The target is tRNA 2-thiouridine synthesizing protein D from Umboniibacter.

Target sequence: MKFSLLISCAPQLSEMHHNALSFAQAVLDSGHTLESVFFWGEGTSTALKTSVSPRDEHDAATLWRDIAALGGTDLNVCIASATRRGILNKSEAKRHDLPDATVASGFNIVGLGALIEAELSADRVVRF

Starting nanobody, numbered sequentially along the chain: EVQLVESGGGLVQAGGSLRLSCAASGFTIRDYPSYWYRQAPGKEREWVAAILVSGWTKYADSVKGRFTISRDNSKNTVYLQMNSLKPEDTAVYYCNVMRYIEGGDKEYYWGQGTQVTVSS

This is the structural model for those sequences.
Amino acid sequence: MKFSLLISCAPQLSEMHHNALSFAQAVLDSGHTLESVFFWGEGTSTALKTSVSPRDEHDAATLWRDIAALGGTDLNVCIASATRRGILNKSEAKRHDLPDATVASGFNIVGLGALIEAELSADRVVRF
Amino acid sequence: EVQLVESGGGLVQAGGSLRLSCAASGFTIRDYPSYWYRQAPGKEREWVAAILVSGWTKYADSVKGRFTISRDNSKNTVYLQMNSLKPEDTAVYYCNVMRYIEGGDKEYYWGQGTQVTVSS
Repeated sequence: MKFSLLISCAPQLSEMHHNALSFAQAVLDSGHTLESVFFWGEGTSTALKTSVSPRDEHDAATLWRDIAALGGTDLNVCIASATRRGILNKSEAKRHDLPDATVASGFNIVGLGALIEAELSADRVVRF
Repeated sequence: EVQLVESGGGLVQAGGSLRLSCAASGFTIRDYPSYWYRQAPGKEREWVAAILVSGWTKYADSVKGRFTISRDNSKNTVYLQMNSLKPEDTAVYYCNVMRYIEGGDKEYYWGQGTQVTVSS
């Protein structure tokens, strides 16, 4: 089966985000396809480049990148939500006269078209 | 300036063991997923094993239970322990490291390969 995930919860503030990571791993371990993960609203904080764990544990971005590396999964971040939260790729940073991108590597800033495509393509869309 | 250098290949009898090493320079191996691939003569390169940044390991079905991938961050080196070797394991073994760059774009770094030959 082809799965896509919709994540609106922040990794630091919600046990639901950890449930999303566990679900993603279970999809891959069961031999299913995880096509994409779409970060929306407060979930976009997952992709902030400067989110670093102070206790030498892996941050959420690192765990999602491992999932993507294992499954060939797209990690997509809503452009509207990201912009409002200061999460910018190189081109958006340049458009606002900022010196560098703030989006973590491995994450794509995308419009709503990517979400629509995922809903049309996936057999299941699971929300967290 | 990024380099991956494989070593530890050689000729071994069936049932034997070898340990391959992939020494990295120009970057920190801990920060990236690492892979072993192999290519037998006349065949396409095939994936063998992966070790992810978090420490997750995955193996091709053909090597599960016989091969173990590991990483020593202090030596900036990835290993492939190969036990119970079979003639069909004969191939050039390649180390591969993947780095995410902006967005979902990826850069791949490959070593030159090390020959493993398993005689019957």

All structures and changes in binding described here are computed, and none has been confirmed by measurement.

The first step replaces the binder's serine 54 with asparagine, tryptophan 56 with phenylalanine, isoleucine 101 with valine and glycine 103 with leucine, and is predicted to weaken binding greatly. In the starting design, Ser54 in CDR2 hydrogen bonds to target Asp66, and Trp56 rests against target Gln25, Asp66, Ile67 and Leu70. In CDR3, Gly103 forms a backbone hydrogen bond with target Gly106, while Ile101 only grazes the surface. The variant cannot be placed reliably, and no single replacement can be blamed. The starting design remains the incumbent, the best so far, on which each step builds.

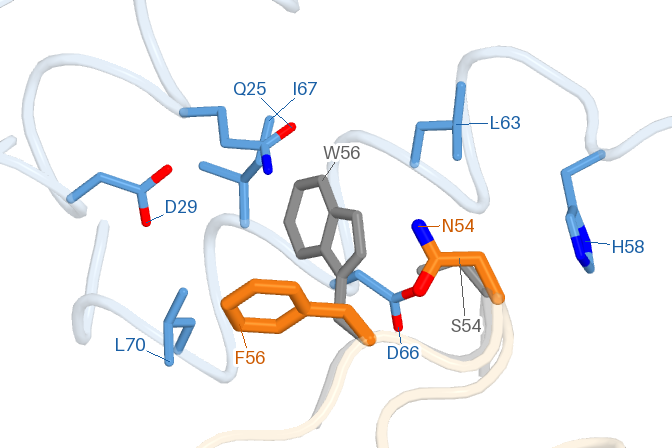
Tryptophan 56 to phenylalanine and serine 54 to asparagine, overlaid on the earlier pose near target Gln25, Asp66 and Leu70, with old side chains gray, new ones orange and target residues blue. Throughout, dashed lines are the polar contacts of just the one model drawn; the text follows the consensus of the predictions, so the two can differ.

The binder with glutamate 102 to tyrosine and aspartate 105 to glutamate is predicted to underperform the incumbent. Like the glutamate, Tyr102 lies against target Lys90 and hydrogen bonds to its backbone, and position 105 makes no stable contact in either form. The contacts do not explain the loss, although removing a negative charge beside a lysine may contribute.

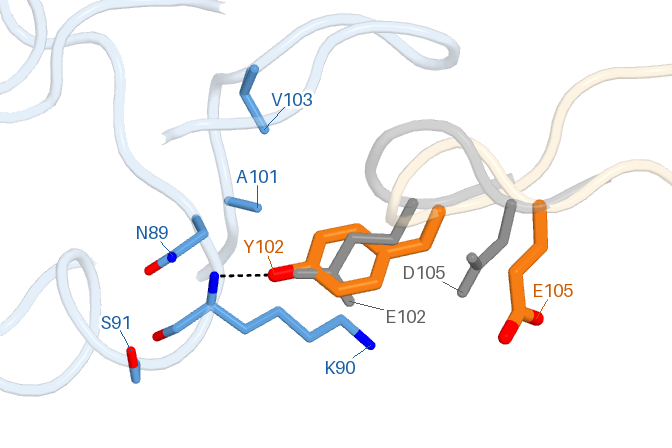
Glutamate 102 to tyrosine and aspartate 105 to glutamate, with target Asn89, Lys90 and Ser91.

Changing proline 33 to aspartate, serine 54 to asparagine, glutamate 102 to aspartate and glycine 103 to tyrosine is expected to weaken binding sharply. The original residues contact target Ala69, Asp66, Lys90 and Gly106, respectively, and the variant has no dependable pose. A charge at CDR1 position 33 seems a poor partner for the alanine's methyl group, but its effect is not isolated.

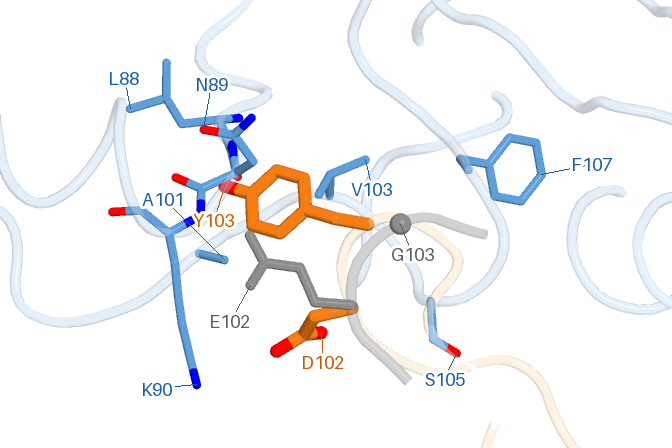
Glycine 103 to tyrosine and glutamate 102 to aspartate, overlaid on the earlier pose near target Lys90, Ser105 and Phe107.

After proline 33 to tyrosine, valine 53 to proline, tryptophan 56 to phenylalanine and lysine 58 to glutamine, the binder shows a large predicted loss in affinity. Its placement is again uncertain. In the incumbent, Val53 touches target Thr62 and hydrogen bonds through its backbone to target Asp66, while Lys58 forms a salt bridge with target Asp29. Proline lacks a backbone NH and glutamine lacks a charge, so both polar links are plausibly at risk.

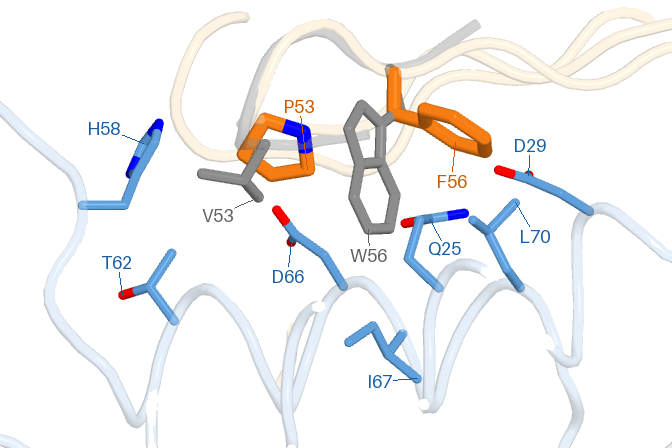
Tryptophan 56 to phenylalanine and valine 53 to proline, with target Gln25, Thr62, Asp66 and Leu70.

The tyrosine 35 to aspartate variant, set against the incumbent, is a weaker binder in the prediction. Tyr35 in CDR1 only brushes target Ala69, and Asp35 makes no lasting contact. So little contact is lost that the cost may instead come from putting a charge at the edge of a nonpolar patch.

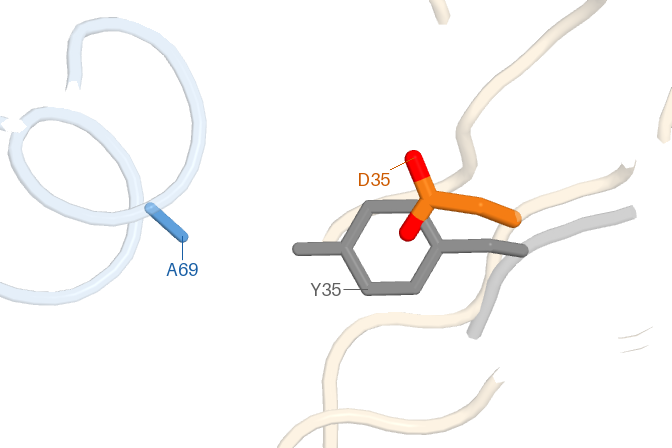
Tyrosine 35 to aspartate, with target Ala69.

Serine 54 to aspartate, alone, is predicted to weaken binding severely. Ser54 hydrogen bonds to target Asp66 through both backbone and side chain, whereas the variant finds no reliable pose. The likely reason is that a small hydrogen-bond donor gives way to a carboxylate, which cannot donate and repels the target's own.

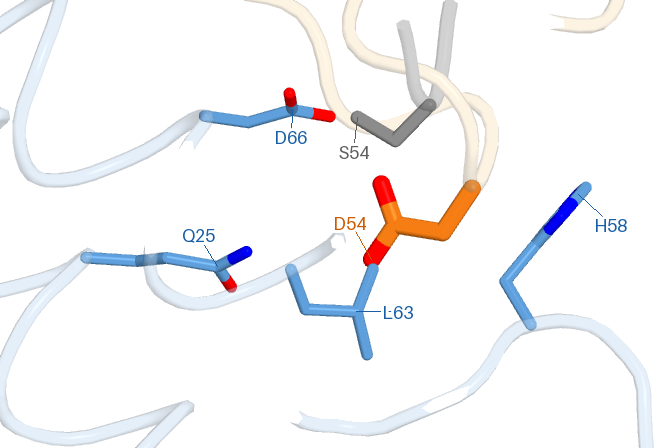
Serine 54 to aspartate, with target Gln25, His58, Leu63 and Asp66.

The binder with glycine 103 to lysine falls far below the incumbent in predicted affinity. The backbone hydrogen bond to target Gly106 disappears, and Lys103 merely skims target Phe107 and Asn108. This long, positively charged side chain appears to shift the loop without gaining anything in return.

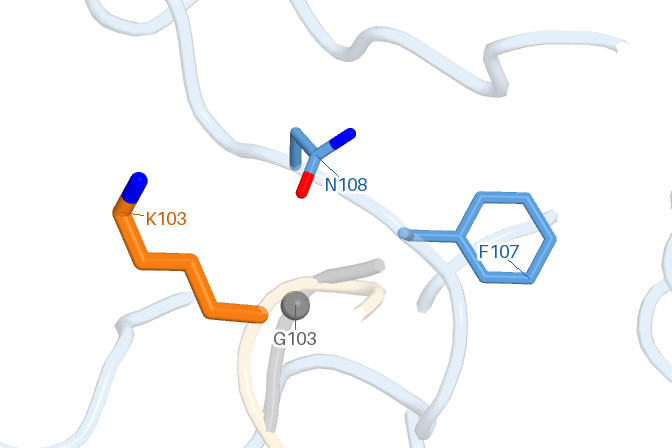
Glycine 103 to lysine, with target Phe107 and Asn108.

Isoleucine 101 to threonine is expected to weaken binding. Ile101 makes only glancing contact with target Ser105 and Gly106, and Thr101 makes none that persists. The larger changes are nearby: binder Tyr100 loses its hydrogen bond to target Ala69, Glu102 its packing against target Lys90, and Gly104 its hydrogen bond to target Asn108. Although Trp56 newly reaches target Leu28, the pattern suggests that a hydrophobic residue at 101 helps hold CDR3 in shape.

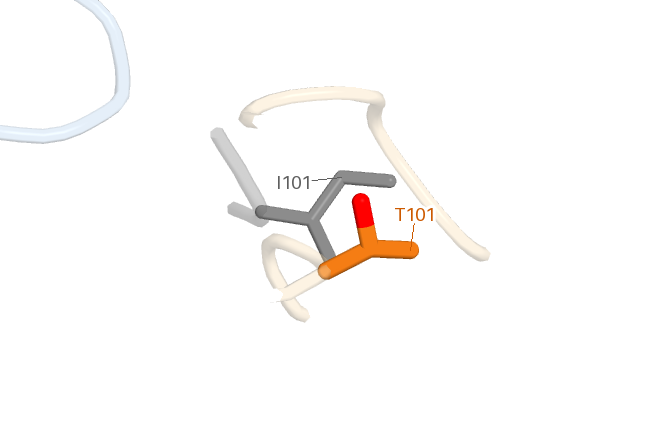
Isoleucine 101 to threonine, with the old binder overlaid on the new pose and no target residue near enough to draw.

After leucine 52 to methionine and lysine 58 to arginine, the binder shows a predicted gain in affinity. Leu52 touches only target Asp66, while the longer, more flexible methionine also reaches target Ala69 and Leu70. Arg58 still lies against target Leu70 and trades the lysine's salt bridge for a hydrogen bond to that leucine's backbone. Binder Trp56 adds contact with target Leu63, and Met98 loses target Ala69. Fuller engagement around the leucine may explain the gain, and both replacements enter the incumbent.

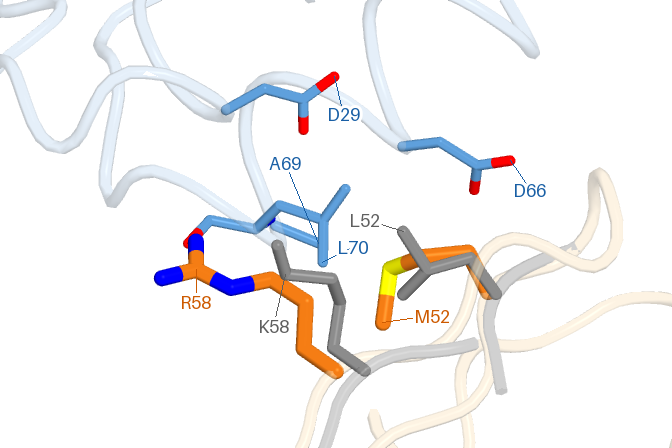
Leucine 52 to methionine and lysine 58 to arginine, with target Asp29, Asp66, Ala69 and Leu70.

The variant with tryptophan 56 to leucine and tyrosine 100 to tryptophan is computed to be a weaker binder than the incumbent. Leu56 retains only a light touch on target Gln25 and Leu70, where the indole covered a broad patch. Trp100 adds packing against target Ala68 and Ala69 but lacks the tyrosine's hydrogen bonds to the backbone of target Arg65 and Ala69. Binder Gly104 also loses its bond to target Asn108. Either replacement could be responsible.

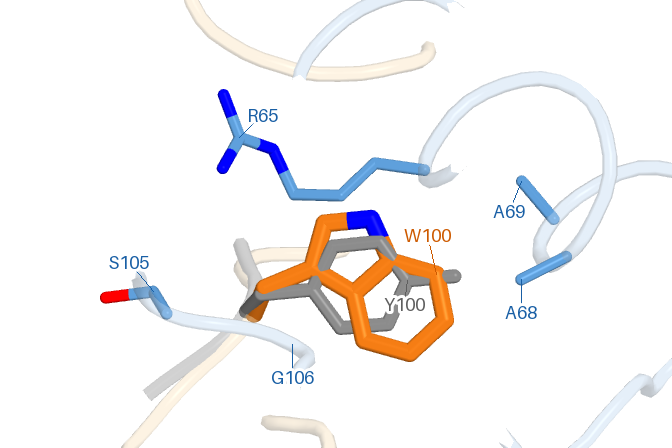
Tyrosine 100 to tryptophan, with target Arg65, Ala68, Ala69, Ser105 and Gly106.

Together, serine 34 to alanine, methionine 52 to alanine, glycine 104 to leucine and aspartate 105 to glutamate are predicted to strengthen binding. Leu104 exchanges the glycine's hydrogen bond for packing across target Gly106, Phe107 and Asn108. Ala52 keeps contact with target Asp66 and Leu70, and positions 34 and 105 have no stable contacts.

The smaller residue at 52 may let its neighbors settle closer: binder Pro33 now packs against target Ala69, Tyr35 hydrogen bonds to that residue's backbone in place of Tyr100, and Ala50 meets target Leu70. Binder Trp56 gives up target Leu63 and Asp66. The credit cannot be divided, and all four replacements are carried forward.

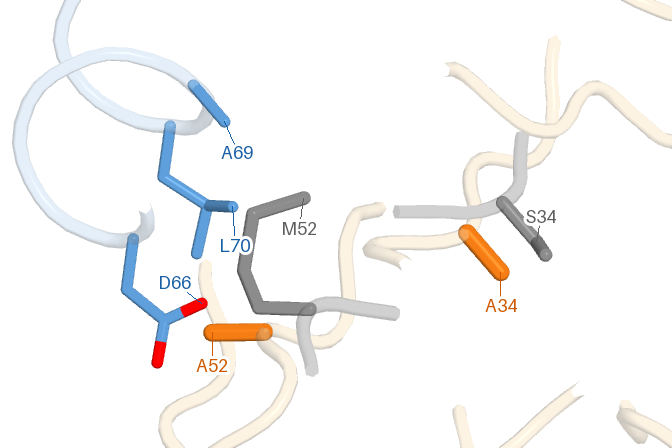
Methionine 52 to alanine and serine 34 to alanine, with target Asp66, Ala69 and Leu70.

The binder with valine 53 to threonine, glutamate 102 to aspartate, glycine 103 to tyrosine and leucine 104 to threonine is predicted to underperform the incumbent by a wide margin. Thr53 adds a hydrogen bond to target Asp66, and Tyr103 keeps the backbone bond to target Gly106 while reaching target Ala101 and Val103. However, the shorter Asp102 loses the salt bridge that Glu102 now makes with target Lys90, and Thr104 only grazes target Asn108. These losses apparently outweigh the additions.

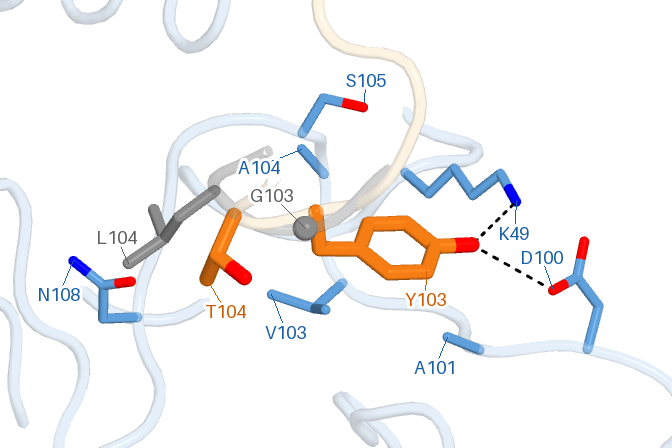
Glycine 103 to tyrosine and leucine 104 to threonine, with target Ala101, Val103 and Asn108.

The expected effect of tyrosine 35 to arginine with tyrosine 100 to glycine is much weaker binding. Arg35 preserves the hydrogen bond to target Ala69, but Gly100 has no ring to lay across target Arg65, Ser105 and Gly106. Binder Gly103 also loses its backbone bond, and Leu104 leaves target Gly106 and Phe107. This suggests that the ring at 100 anchors the rest of CDR3, although the arginine may share the cost.

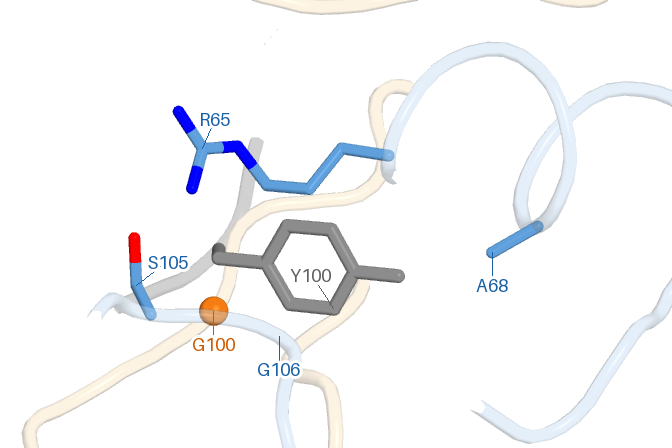
Tyrosine 100 to glycine, with target Arg65, Ala68, Ser105 and Gly106.

After tryptophan 56 to histidine and arginine 58 to phenylalanine, predicted affinity drops steeply, and no pose can be trusted. In the incumbent, both original residues pack against target Leu28 and Leu70. Trp56 also hydrogen bonds to target Asp29, while Arg58 forms a salt bridge with it and bonds to the backbone of both leucines. Histidine offers less surface, and phenylalanine can make none of the arginine's polar links, which may together account for the loss.

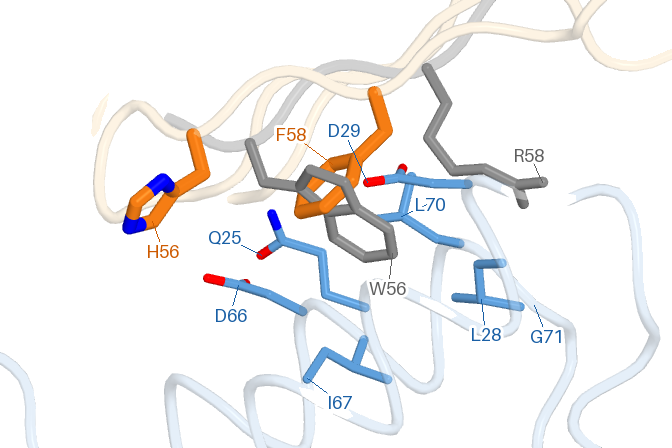
Arginine 58 to phenylalanine and tryptophan 56 to histidine, with target Leu28, Asp29 and Leu70.

The variant with tyrosine 35 to methionine, arginine 58 to phenylalanine, glutamate 102 to threonine and leucine 104 to isoleucine is a far weaker binder in the model. It has no settled placement. The set removes the side chains that bond to target Ala69, Asp29 and Lys90, and reshapes the one lying on target Phe107. Phe58 recurs from the previous step but is not isolated in either.

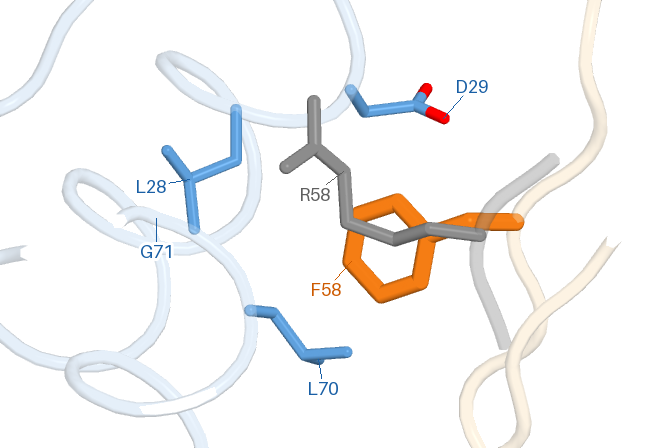
Arginine 58 to phenylalanine, with target Leu28, Asp29, Leu70 and Gly71.

Alanine 50 to valine with tryptophan 56 to threonine is predicted to weaken binding greatly, again without a credible pose. Ala50 sits directly against target Leu70, where a branched side chain may not fit. Threonine is probably too small to cover the surface that Trp56 spans, from target Gln25 to Leu70.

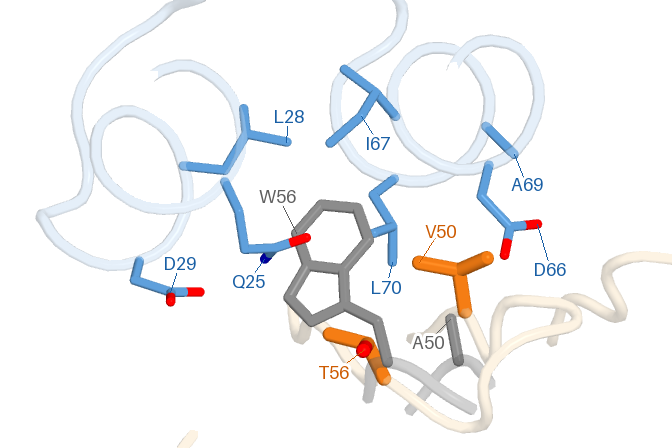
Tryptophan 56 to threonine and alanine 50 to valine, with target Gln25, Asp29, Ile67 and Leu70.

The binder with proline 33 to alanine is predicted to outbind the incumbent. Direct contact actually diminishes, as Pro33 packs against target Ala69 while Ala33 only brushes it and target Leu70. Elsewhere, binder Trp56 regains target Asp66, and Tyr100 adds packing on target Ala68 and a backbone hydrogen bond to target Ser105, although Leu104 loses target Phe107. Removing the rigid ring may let the neighboring loops seat better. Ala33 joins the incumbent.

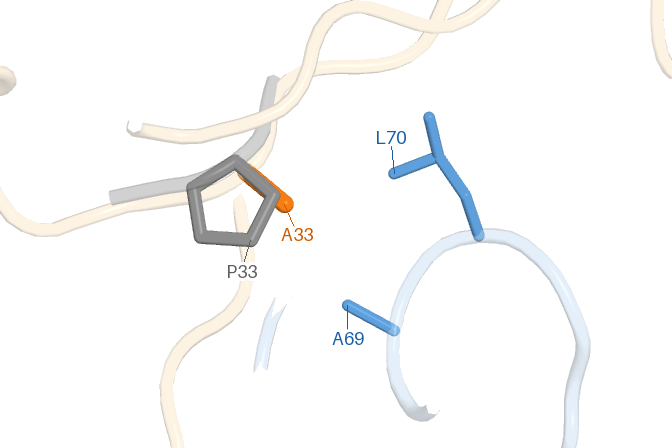
Proline 33 to alanine, with target Ala69 and Leu70.

Isoleucine 101 to leucine with glycine 103 to glutamine is expected to leave binding about unchanged. Leu101 stays hydrophobic and grazes target Ser105 as before. Gln103 keeps the backbone bond to target Gly106, so glycine is not required for it, while binder Tyr100 loses its bond to target Ser105. The pair is not retained.

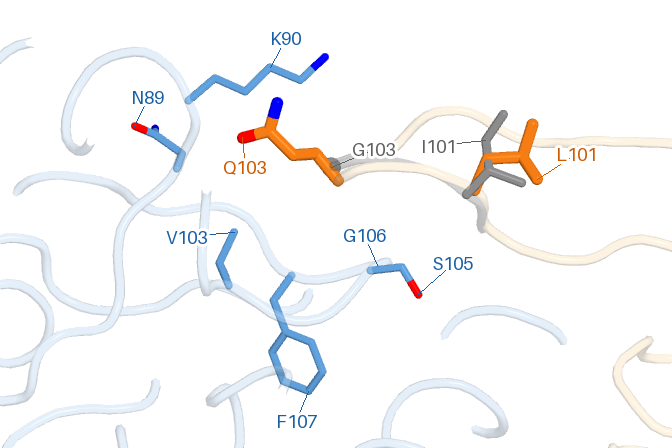
Glycine 103 to glutamine and isoleucine 101 to leucine, with target Lys90, Ser105, Gly106 and Phe107.

The best design overall is the incumbent that gained Ala33. It differs from the start by Ala33, Ala34, Ala52, Arg58, Leu104 and Glu105, has a confidently modelled interface, and is predicted to bind far better.

Final sequence: EVQLVESGGGLVQAGGSLRLSCAASGFTIRDYAAYWYRQAPGKEREWVAAIAVSGWTRYADSVKGRFTISRDNSKNTVYLQMNSLKPEDTAVYYCNVMRYIEGLEKEYYWGQGTQVTVSS

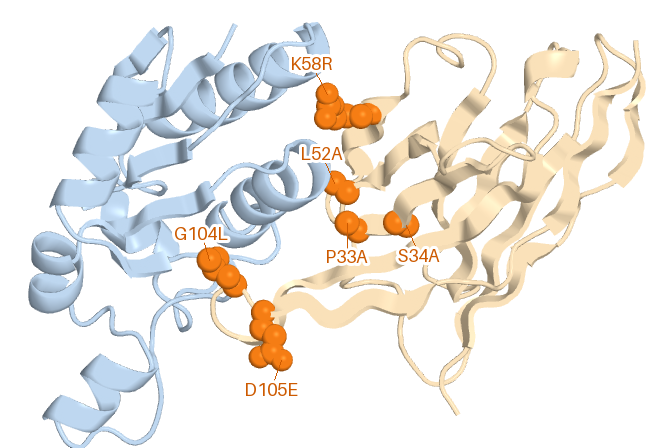
The final complex, with the target pale blue, the binder pale orange and side chains that differ from the start as orange spheres.

The predictions favor a binder that sets CDR2 against the target's helical surface around Asp66, Ala69 and Leu70 and the adjoining Gln25 to Asp29. Target Asp66 is best met by the binder's backbone at 53 and 54 and a small hydroxyl at 54. Tryptophan at 56 supplies broad packing, and every variant replacing it fares worse, though always alongside other replacements. Arginine at 58 reaches the backbone of target Leu28 and Leu70. Small residues at binder positions 33, 50 and 52 suit the close approach to target Ala69 and Leu70, with binder Tyr35 and Met98 also engaging the alanine.

Along the target's Ser105 to Asn108 loop, the predictions favor a binder with tyrosine at 100, a hydrophobic residue at 101, an intact backbone hydrogen bond at 103 and leucine at 104. They disfavor aspartate at 35 or 54, threonine at 101 and lysine at 103, each of which lowers predicted affinity on its own, as well as combinations that shrink the aromatic residues at 56 or 100.